# Minibinder interface with peptide-methionine (R)-S-oxide reductase

Target, peptide-methionine (R)-S-oxide reductase: MTEQQNQQNSPFDRRAPGPLGDPGRRTEADWREILSPEEYAVLREAGTERPFTGRYWDEFSPGTYSCRACGAQLFSAQTKFDARCGWPSFFAPLAEDRVRYIRDSSLGMERIEVRCASCDSHLGHVFEGEGLGTPTDLRYCMNSVSLDFTPEQA

Starting minibinder, 64 residues: QSPRPRNSREFREELRSYLRAVKRYQNQGLSPEEIIEILEETKRHNPGAMDPEVFEEVIRLLRA

Here is the predicted structure of the unmutated complex.
Amino acid sequence: MTEQQNQQNSPFDRRAPGPLGDPGRRTEADWREILSPEEYAVLREAGTERPFTGRYWDEFSPGTYSCRACGAQLFSAQTKFDARCGWPSFFAPLAEDRVRYIRDSSLGMERIEVRCASCDSHLGHVFEGEGLGTPTDLRYCMNSVSLDFTPEQA
Amino acid sequence: QSPRPRNSREFREELRSYLRAVKRYQNQGLSPEEIIEILEETKRHNPGAMDPEVFEEVIRLLRA
Repeated sequence: MTEQQNQQNSPFDRRAPGPLGDPGRRTEADWREILSPEEYAVLREAGTERPFTGRYWDEFSPGTYSCRACGAQLFSAQTKFDARCGWPSFFAPLAEDRVRYIRDSSLGMERIEVRCASCDSHLGHVFEGEGLGTPTDLRYCMNSVSLDFTPEQA
Repeated sequence: QSPRPRNSREFREELRSYLRAVKRYQNQGLSPEEIIEILEETKRHNPGAMDPEVFEEVIRLLRA
């Protein structure tokens, strides 16, 4: 018999959603009211910002990058590196449960899409085996539009 | 609809962004050929993300 306890405490329960509900339960109509058109096109419709135009491709201050849609923490600046490309790049997420992966065969190439595990928003793509000298040999190539940076206080 | 004119606000803004990145790489000591390779690799990872007219203008300026 599976019986629900009175409360289940997950990492997301202490941040009970406001009037629009749990981020994982929001409808696309809800997202259209929360997000700007540019944010919606990237986060919900899997668009890609133009390279070198975003806020964070050249940002290397210490701090934490969160999902712009739902606020879940995704990456630390400690894993950010200069991949010499037009998007912010990280070699690891904060934890394995912060993102999820989807095979993407679009554009005539094989890529792995990365989504926020909390709200399923599109973040970008991850590349493996590029030999860039990082600890994981991974490059999480993320859209700045999908991220919100909180600088570490001095 | 029609291709974006080379003097449009959107064309100029995207071009300015790429030229800022080019200057940053030049300041790191990269050759024009190395910077072109960075731009080509960026394009390869998401072919639809760059306006092709802006891309060609940046390449032209790097080779000038």

The site is built mostly from target loops, which present the rings of Pro51, Phe52, Trp57 and Trp87 among charged residues such as Arg50, Asp58, Asp82 and Arg84. Target strands contribute Arg111, Phe127, Arg139 and Cys141. The binder meets this surface with its first two helices and adjoining loops.

Every structure and outcome here is a computed prediction, and none comes from measurement. Each step applies several swaps to the incumbent, the best design so far. Swapped residues always belong to the binder, and the partners they contact belong to the target.

## Helices 1 and 2 across the site

Step 1 swaps Gln28 to Leu, Ile38 to Val and Arg44 to Val. Ile38 rests on target Arg84, while Gln28 grazes Asp82 and Arg84, and Arg44 grazes Met109. The variant ranks worse than the start. Val38 still reaches Arg84, but Leu28 has no lasting partner and binder Ala49 leaves Trp87. These losses may outweigh new polar bonds to target Asp82.

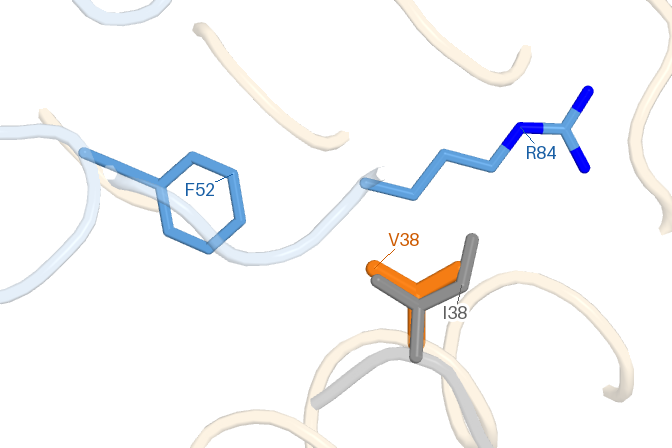
Ile38 to Val beside target Phe52 and Arg84, with the old side chain gray, the new one orange and target residues blue. These views use one predicted model apiece and draw its polar contacts as dashes; some don't hold up in repeat predictions, and the text doesn't count them.

Step 2 swaps Arg4 to Phe, Ser17 to Ile and Arg20 to Ala. Arg4 lies near the like charge of target Arg50, Ser17 brushes Phe52 and Thr53, and Arg20 has no steady partner. Predicted affinity is lower. Phe4 now lies against Arg50 and Ile17 against Phe52 and Thr53, apparent gains that leave the result unexplained.

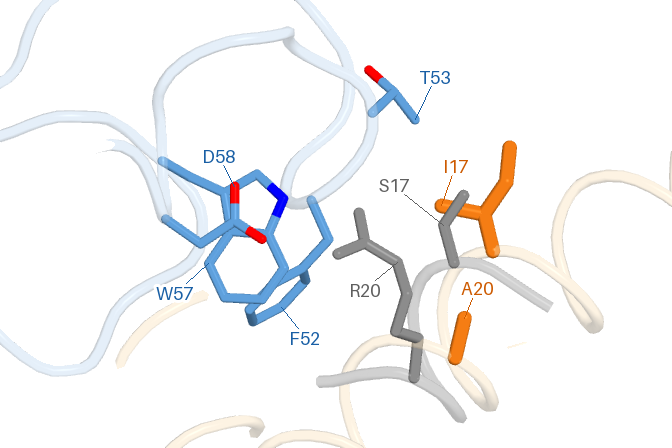
Ser17 to Ile and Arg20 to Ala, with target Phe52, Thr53, Trp57 and Asp58.

Step 3 swaps Leu30 to Glu, Ile38 to Trp and His45 to Tyr. Leu30 and Ile38 lean on target Arg84; His45 touches Phe127 and hydrogen-bonds to Glu130, Arg139 and, through its backbone, Arg111. The variant is expected to be a weaker binder. It cannot be placed reliably on the target, perhaps because two larger rings on helix 2 are hard to accommodate.

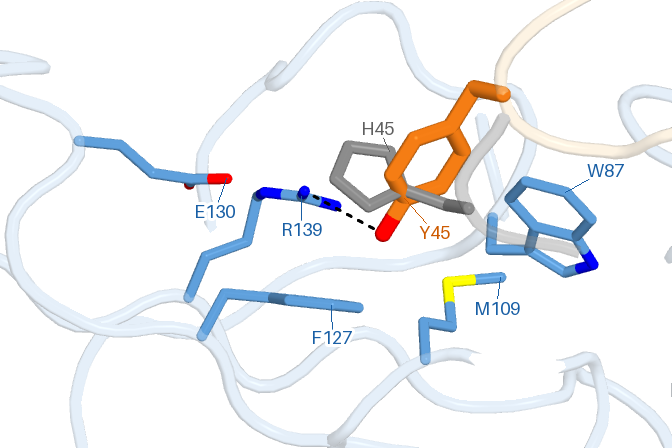
His45 to Tyr among target Trp87, Phe127, Glu130 and Arg139.

Step 4 swaps Thr42 to Ser and His45 to Thr, both on helix 2. Thr42 sits against target Pro51, Phe52 and Trp87, and His45 by Phe127, Glu130 and Arg139. The design ranks far better and becomes the incumbent, carrying both swaps forward.

Ser42 hydrogen-bonds to the backbone of target Cys85. Thr45 fits against Trp87, Phe127 and Cys141 while keeping the bonds to Arg111 and Arg139. Binder Glu41 gains a salt bridge to Arg139, and binder Asn46 a hydrogen bond to Arg111. Smaller hydroxyl side chains probably let the helix seat more closely, though neither swap can be credited alone.

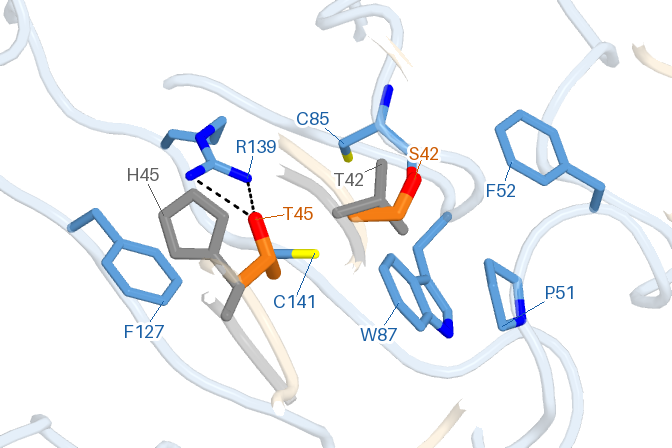
His45 to Thr and Thr42 to Ser, with target Cys85, Trp87, Phe127, Arg139 and Cys141.

## Helix 1 and the binder loops

Step 5 swaps Ala21 to Ile, Arg24 to Tyr and Ala49 to Met. Ala21 meets target Phe52 and Trp57, Arg24 lies on Trp57 and pairs with Asp58, and loop residue Ala49 meets Thr48 and Trp87. Predicted affinity is far lower. The binder shifts, Met49 trades Trp87 for Pro51, and Tyr24 cannot keep the salt bridge. Added bulk at the two alanine positions may be what displaces it.

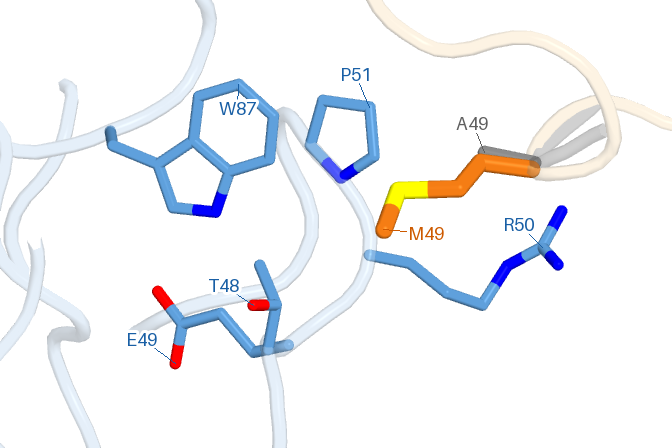
Ala49 to Met near target Thr48, Pro51 and Trp87, with the old binder laid onto the new pose.

Step 6 swaps Tyr18 to Phe, Leu30 to Glu and Ala49 to His. Tyr18 contacts target Pro51, Leu30 contacts Arg84, and Ala49 contacts Thr48 and Trp87. This combination ranks far worse. Phe18 adds Phe52 and Glu30 forms a salt bridge with Arg84, but His49 loses Trp87. Methionine did the same, suggesting that a small residue fits best here.

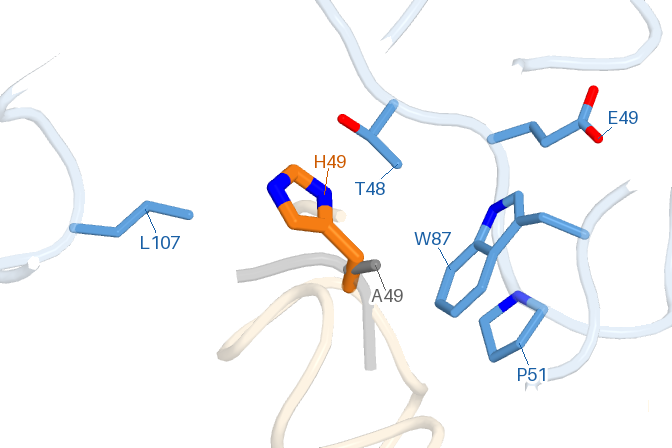
Ala49 to His beside target Thr48, Pro51 and Trp87.

## Around target Trp87 and Arg111

Step 7 swaps Arg44 to Ser and Thr45 to Ile. Arg44 only skims target Met109, whereas Thr45 engages Trp87, Arg111, Phe127, Arg139 and Cys141. A much weaker binder is expected. Ile45 retains only Trp87, Ser44 has no stable contact, and binder Glu41 loses its bridge to Arg139. Isoleucine is branched like threonine but larger and without a hydroxyl, which likely costs the polar network.

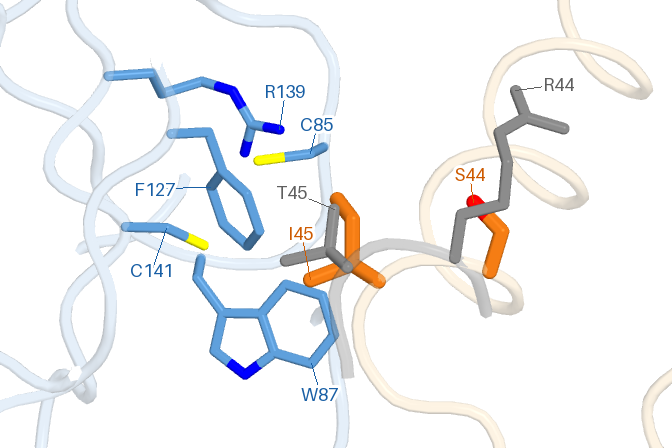
Thr45 to Ile and Arg44 to Ser, with target Trp87, Phe127, Arg139 and Cys141.

Step 8 swaps Arg24 to Ser, Ser42 to Met and Pro47 to Val. Arg24 pairs with target Asp58, Ser42 bonds to the Cys85 backbone, and loop residue Pro47 covers Leu107 and Met109. The variant ranks far worse. Its placement is uncertain, so crowding by methionine is only one possibility, alongside the lost charge and a more flexible loop.

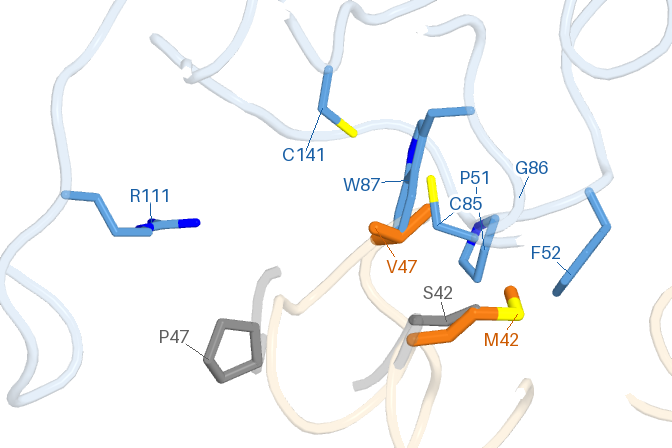
Ser42 to Met and Pro47 to Val, laid onto the earlier design's pose near target Cys85, Trp87 and Arg111.

Step 9 swaps Arg24 to Lys, Ser42 to Thr and Pro52 to Glu. Arg24 contacts target Trp57 and Asp58, Ser42 contacts Pro51, Cys85 and Trp87, and Pro52 on helix 3 has no regular partner. Predicted affinity is lower. Lys24 loses Asp58. Thr42 keeps the Cys85 bond, but binder Thr45 leaves Trp87 and binder Glu41 loses its salt bridge, so the extra methyl may nudge helix 2.

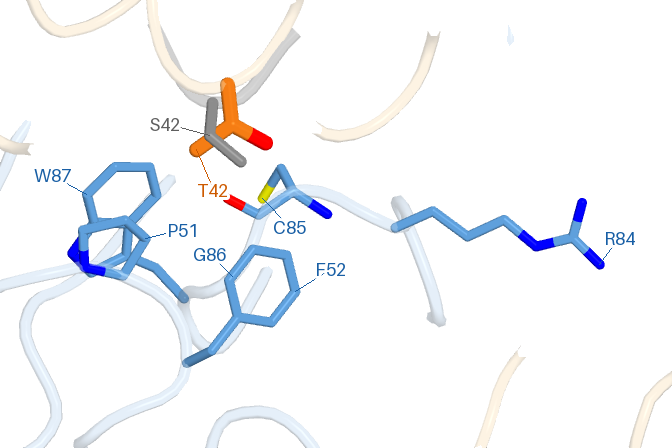
Ser42 to Thr among target Pro51, Phe52, Cys85 and Trp87.

Step 10 swaps Ile38 to Val, Ser42 to Thr and Asn46 to Asp. Ile38 spans target Phe52 and Arg84, Ser42 bonds to Cys85, and loop residue Asn46 touches Thr48 and Trp87 while bonding to Arg111. The result is expected to be a far weaker binder. No dependable pose emerges. Aspartate could in principle pair with Arg111, but burying its charge beside Trp87 may be costly.

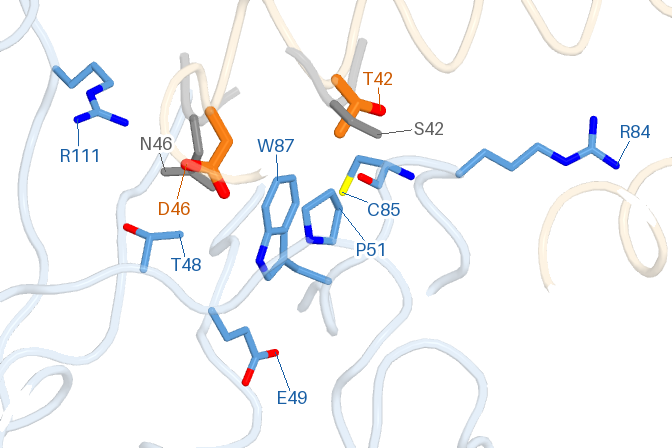
Ser42 to Thr and Asn46 to Asp, laid onto the earlier design's pose near target Thr48, Cys85, Trp87 and Arg111.

Step 11 swaps Arg44 to Trp and Asn46 to Met. Arg44 brushes target Met109, and Asn46 hydrogen-bonds to Arg111. The pair ranks far worse. Trp44 finds no lasting contact, and Met46 keeps Thr48 and Trp87 but lacks the hydrogen bond. Salt bridges to target Asp58 and Arg139 also disappear. Nonpolar contact alone seems a poor substitute for the amide.

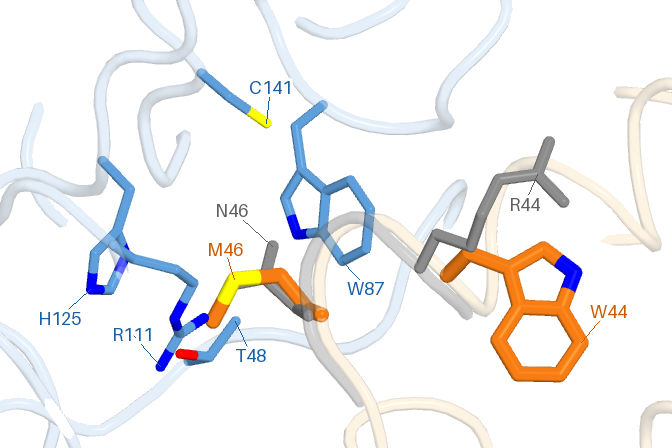
Asn46 to Met and Arg44 to Trp, with target Thr48, Trp87 and Arg111.

## Around target Arg50, Phe52 and Thr53

Step 12 swaps Ala21 to Gly, Leu39 to Glu and Ser42 to Tyr. Ala21 and Leu39 meet target Phe52 from helices 1 and 2, and Ser42 lies against Pro51 and Trp87. Predicted affinity is much lower. The complex cannot be modelled with confidence. Each swap is a plausible cause: glycine destabilizes helices, glutamate brings charge to a hydrophobic contact, and tyrosine needs far more room than serine.

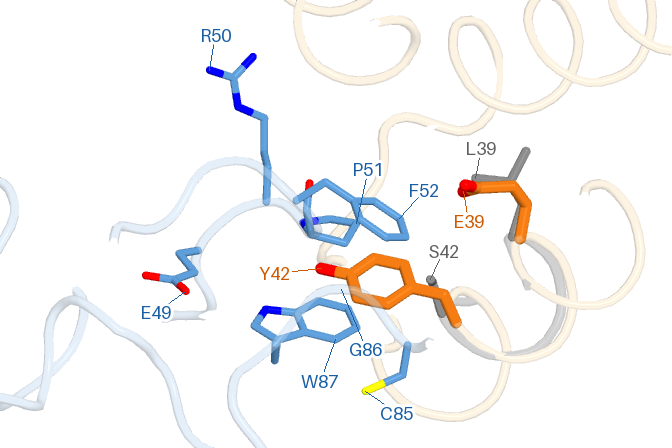
Ser42 to Tyr and Leu39 to Glu, laid onto the earlier design's pose near target Pro51, Phe52 and Trp87.

Step 13 swaps Glu14 to Asp, Arg16 to Pro and Ser17 to Ile, all on helix 1. Glu14 rests on target Arg50, Arg16 has no steady partner, and Ser17 grazes Thr53. The variant ranks far worse. Asp14 gains a salt bridge to Arg50 and Ile17 settles on Thr53, but binder Asn46 loses its Arg111 bond. Proline may disrupt the helix enough to outweigh the local gains.

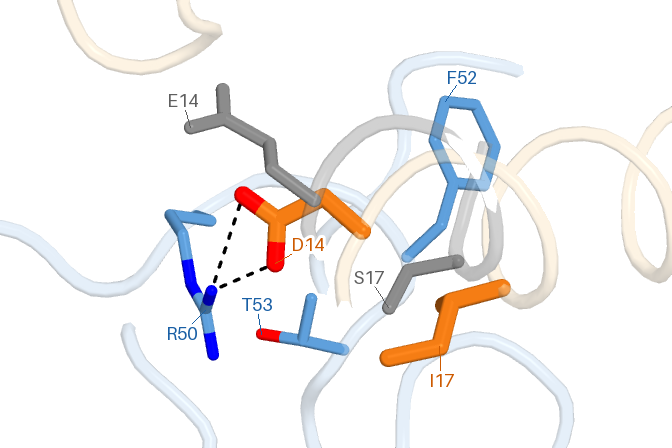
Glu14 to Asp and Ser17 to Ile beside target Arg50, Phe52 and Thr53.

Step 14 swaps Ala21 to Leu, Ile38 to Val and Leu39 to Ile. All three original residues touch target Phe52. The design is expected to be a much weaker binder. It has no trustworthy pose even though every replacement is hydrophobic, which hints that side-chain shape matters around this ring.

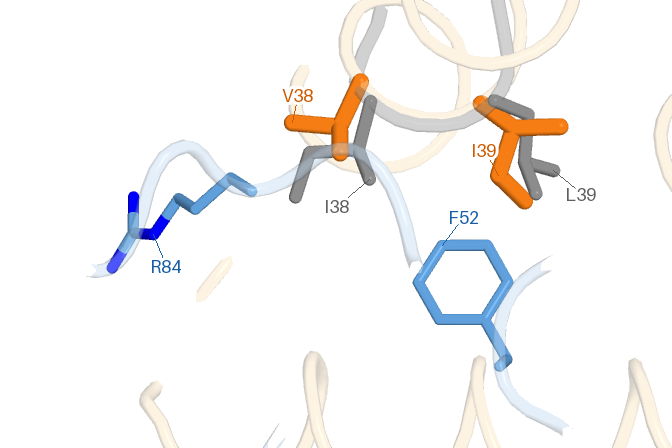
Ile38 to Val and Leu39 to Ile, laid onto the earlier design's pose beside target Phe52 and Arg84.

## From target Arg50 to Trp57 and Arg84

Step 15 swaps Ala21 to Glu, Gln28 to Leu and Leu30 to Lys. Ala21 sits against target Phe52 and Trp57, Gln28 skims Arg84, and Leu30 leans on that same arginine. Predicted affinity is far lower. The binder's position is unresolved, but an acid against aromatic rings and a lysine beside arginine could both be unfavorable.

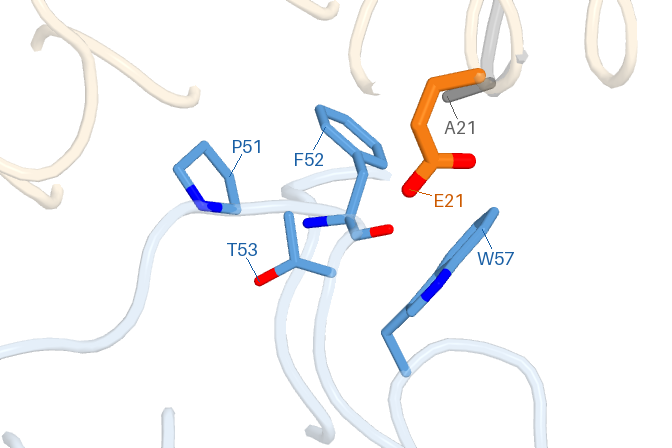
Ala21 to Glu, laid onto the earlier design's pose near target Phe52 and Trp57.

Step 16 swaps Glu14 to Asp, Arg24 to Lys and Glu41 to Val. Glu14 touches target Arg50, and Arg24 lies on Trp57 and pairs with Asp58. Glu41, on helix 2, bridges to Arg139 but sits near the like charge of Glu130. The design ranks better, and all three swaps pass into the new incumbent.

Asp14 forms a salt bridge with Arg50, Lys24 keeps only Trp57, and Val41 rests on Cys85. The new contacts and relief of charge repulsion may more than repay the lost bridges. Asp14 and Lys24 each appeared in earlier losing variants, which points tentatively to Val41 without isolating it.

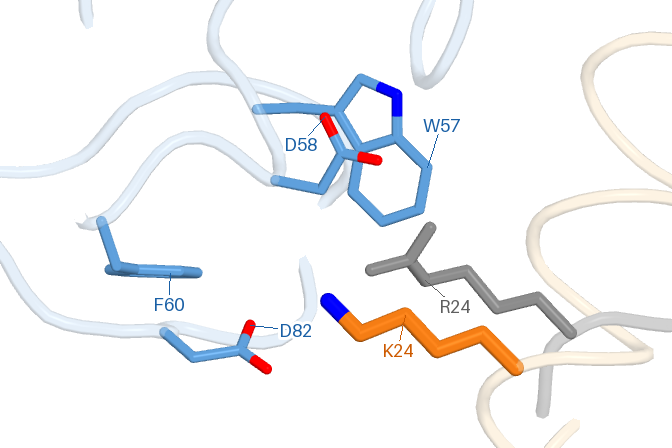
Arg24 to Lys with target Trp57, Asp58, Phe60 and Asp82.

Step 17 swaps Ser17 to Ile and Glu37 to Arg. Ser17 now rests on target Thr53, while Glu37 on helix 2 has no persistent contact. Predicted affinity is much lower. Ile17 adds Phe52, Arg37 finds no partner, and binder Asn46 loses its bond to Arg111, as in step 13. Every variant with Ile17 has fared worse, so its bulk may be unwelcome, although the charge reversal could also contribute.

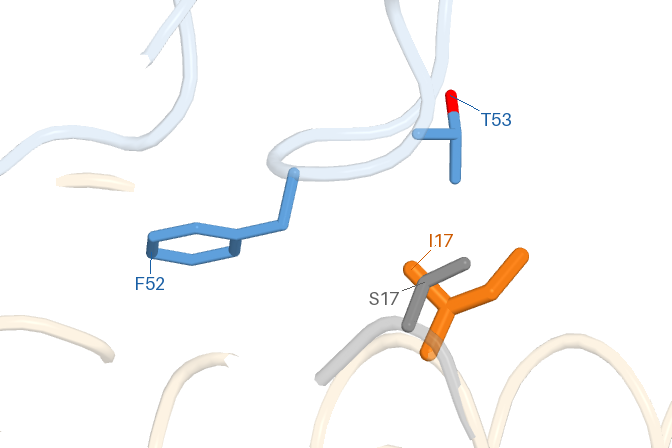
Ser17 to Ile beside target Phe52 and Thr53.

Step 18 swaps Lys24 to Arg, Tyr25 to Arg and Arg44 to Lys. Lys24 touches target Trp57, Tyr25 lies against Trp57 and Arg84 while hydrogen-bonding to Asp82, and Arg44 grazes Met109. The variant ranks far worse. Arg24 and Arg25 form salt bridges with Asp58 and Asp82 respectively, but the tyrosine's packing is gone and binder Leu30 leaves Arg84. Charge pairs apparently do not make up for the ring.

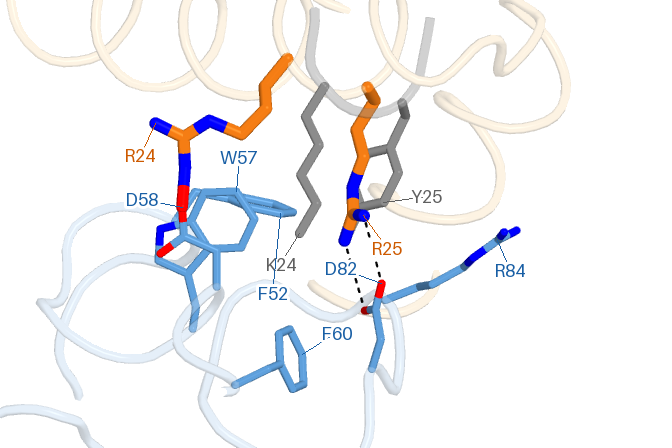
Tyr25 to Arg and Lys24 to Arg, with target Trp57, Asp58, Asp82 and Arg84.

## The whole interface

The best design overall is the incumbent from step 16, combining Glu14 to Asp, Arg24 to Lys, Glu41 to Val, Thr42 to Ser and His45 to Thr. It ranks far better than the start, and its interface is predicted with confidence.

Final sequence: QSPRPRNSREFREDLRSYLRAVKKYQNQGLSPEEIIEILEVSKRTNPGAMDPEVFEEVIRLLRA

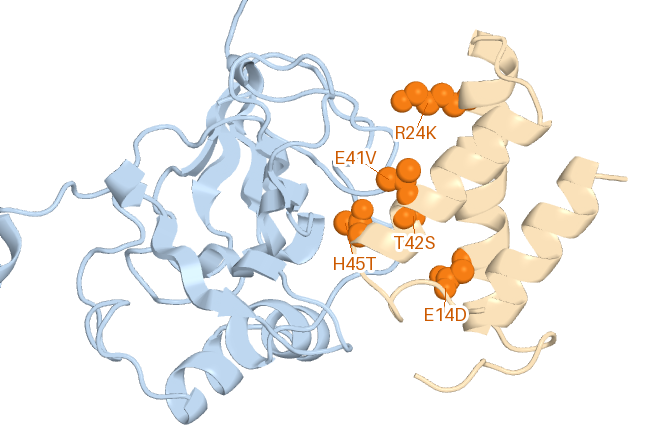
The final complex, with the target pale blue, the binder pale orange and side chains that differ from the start as orange spheres.

Because swaps always come in groups, preferences at single positions are inferences. The predictions favor compact polar residues around target Trp87: binder Ser42 bonding to the Cys85 backbone, Thr45 to Arg139 and Asn46 to Arg111. Around target Phe52 they favor a closely fitted hydrophobic surface from binder Ala21, Ile38 and Leu39. Binder Tyr25 supplies both a ring and a hydroxyl, and joins Leu30 against target Arg84. The preferred combination also has a short acid at binder position 14, lysine at 24 and an uncharged valine at 41.

The predictions disfavor added bulk at binder positions 17, 21, 42 and 49, charge at 21, 30 and 39, and nonpolar replacements at 45 and 46. Extra contacts or salt bridges are not expected to help when they cost the close fit and hydrogen bonds around the target's aromatic rings.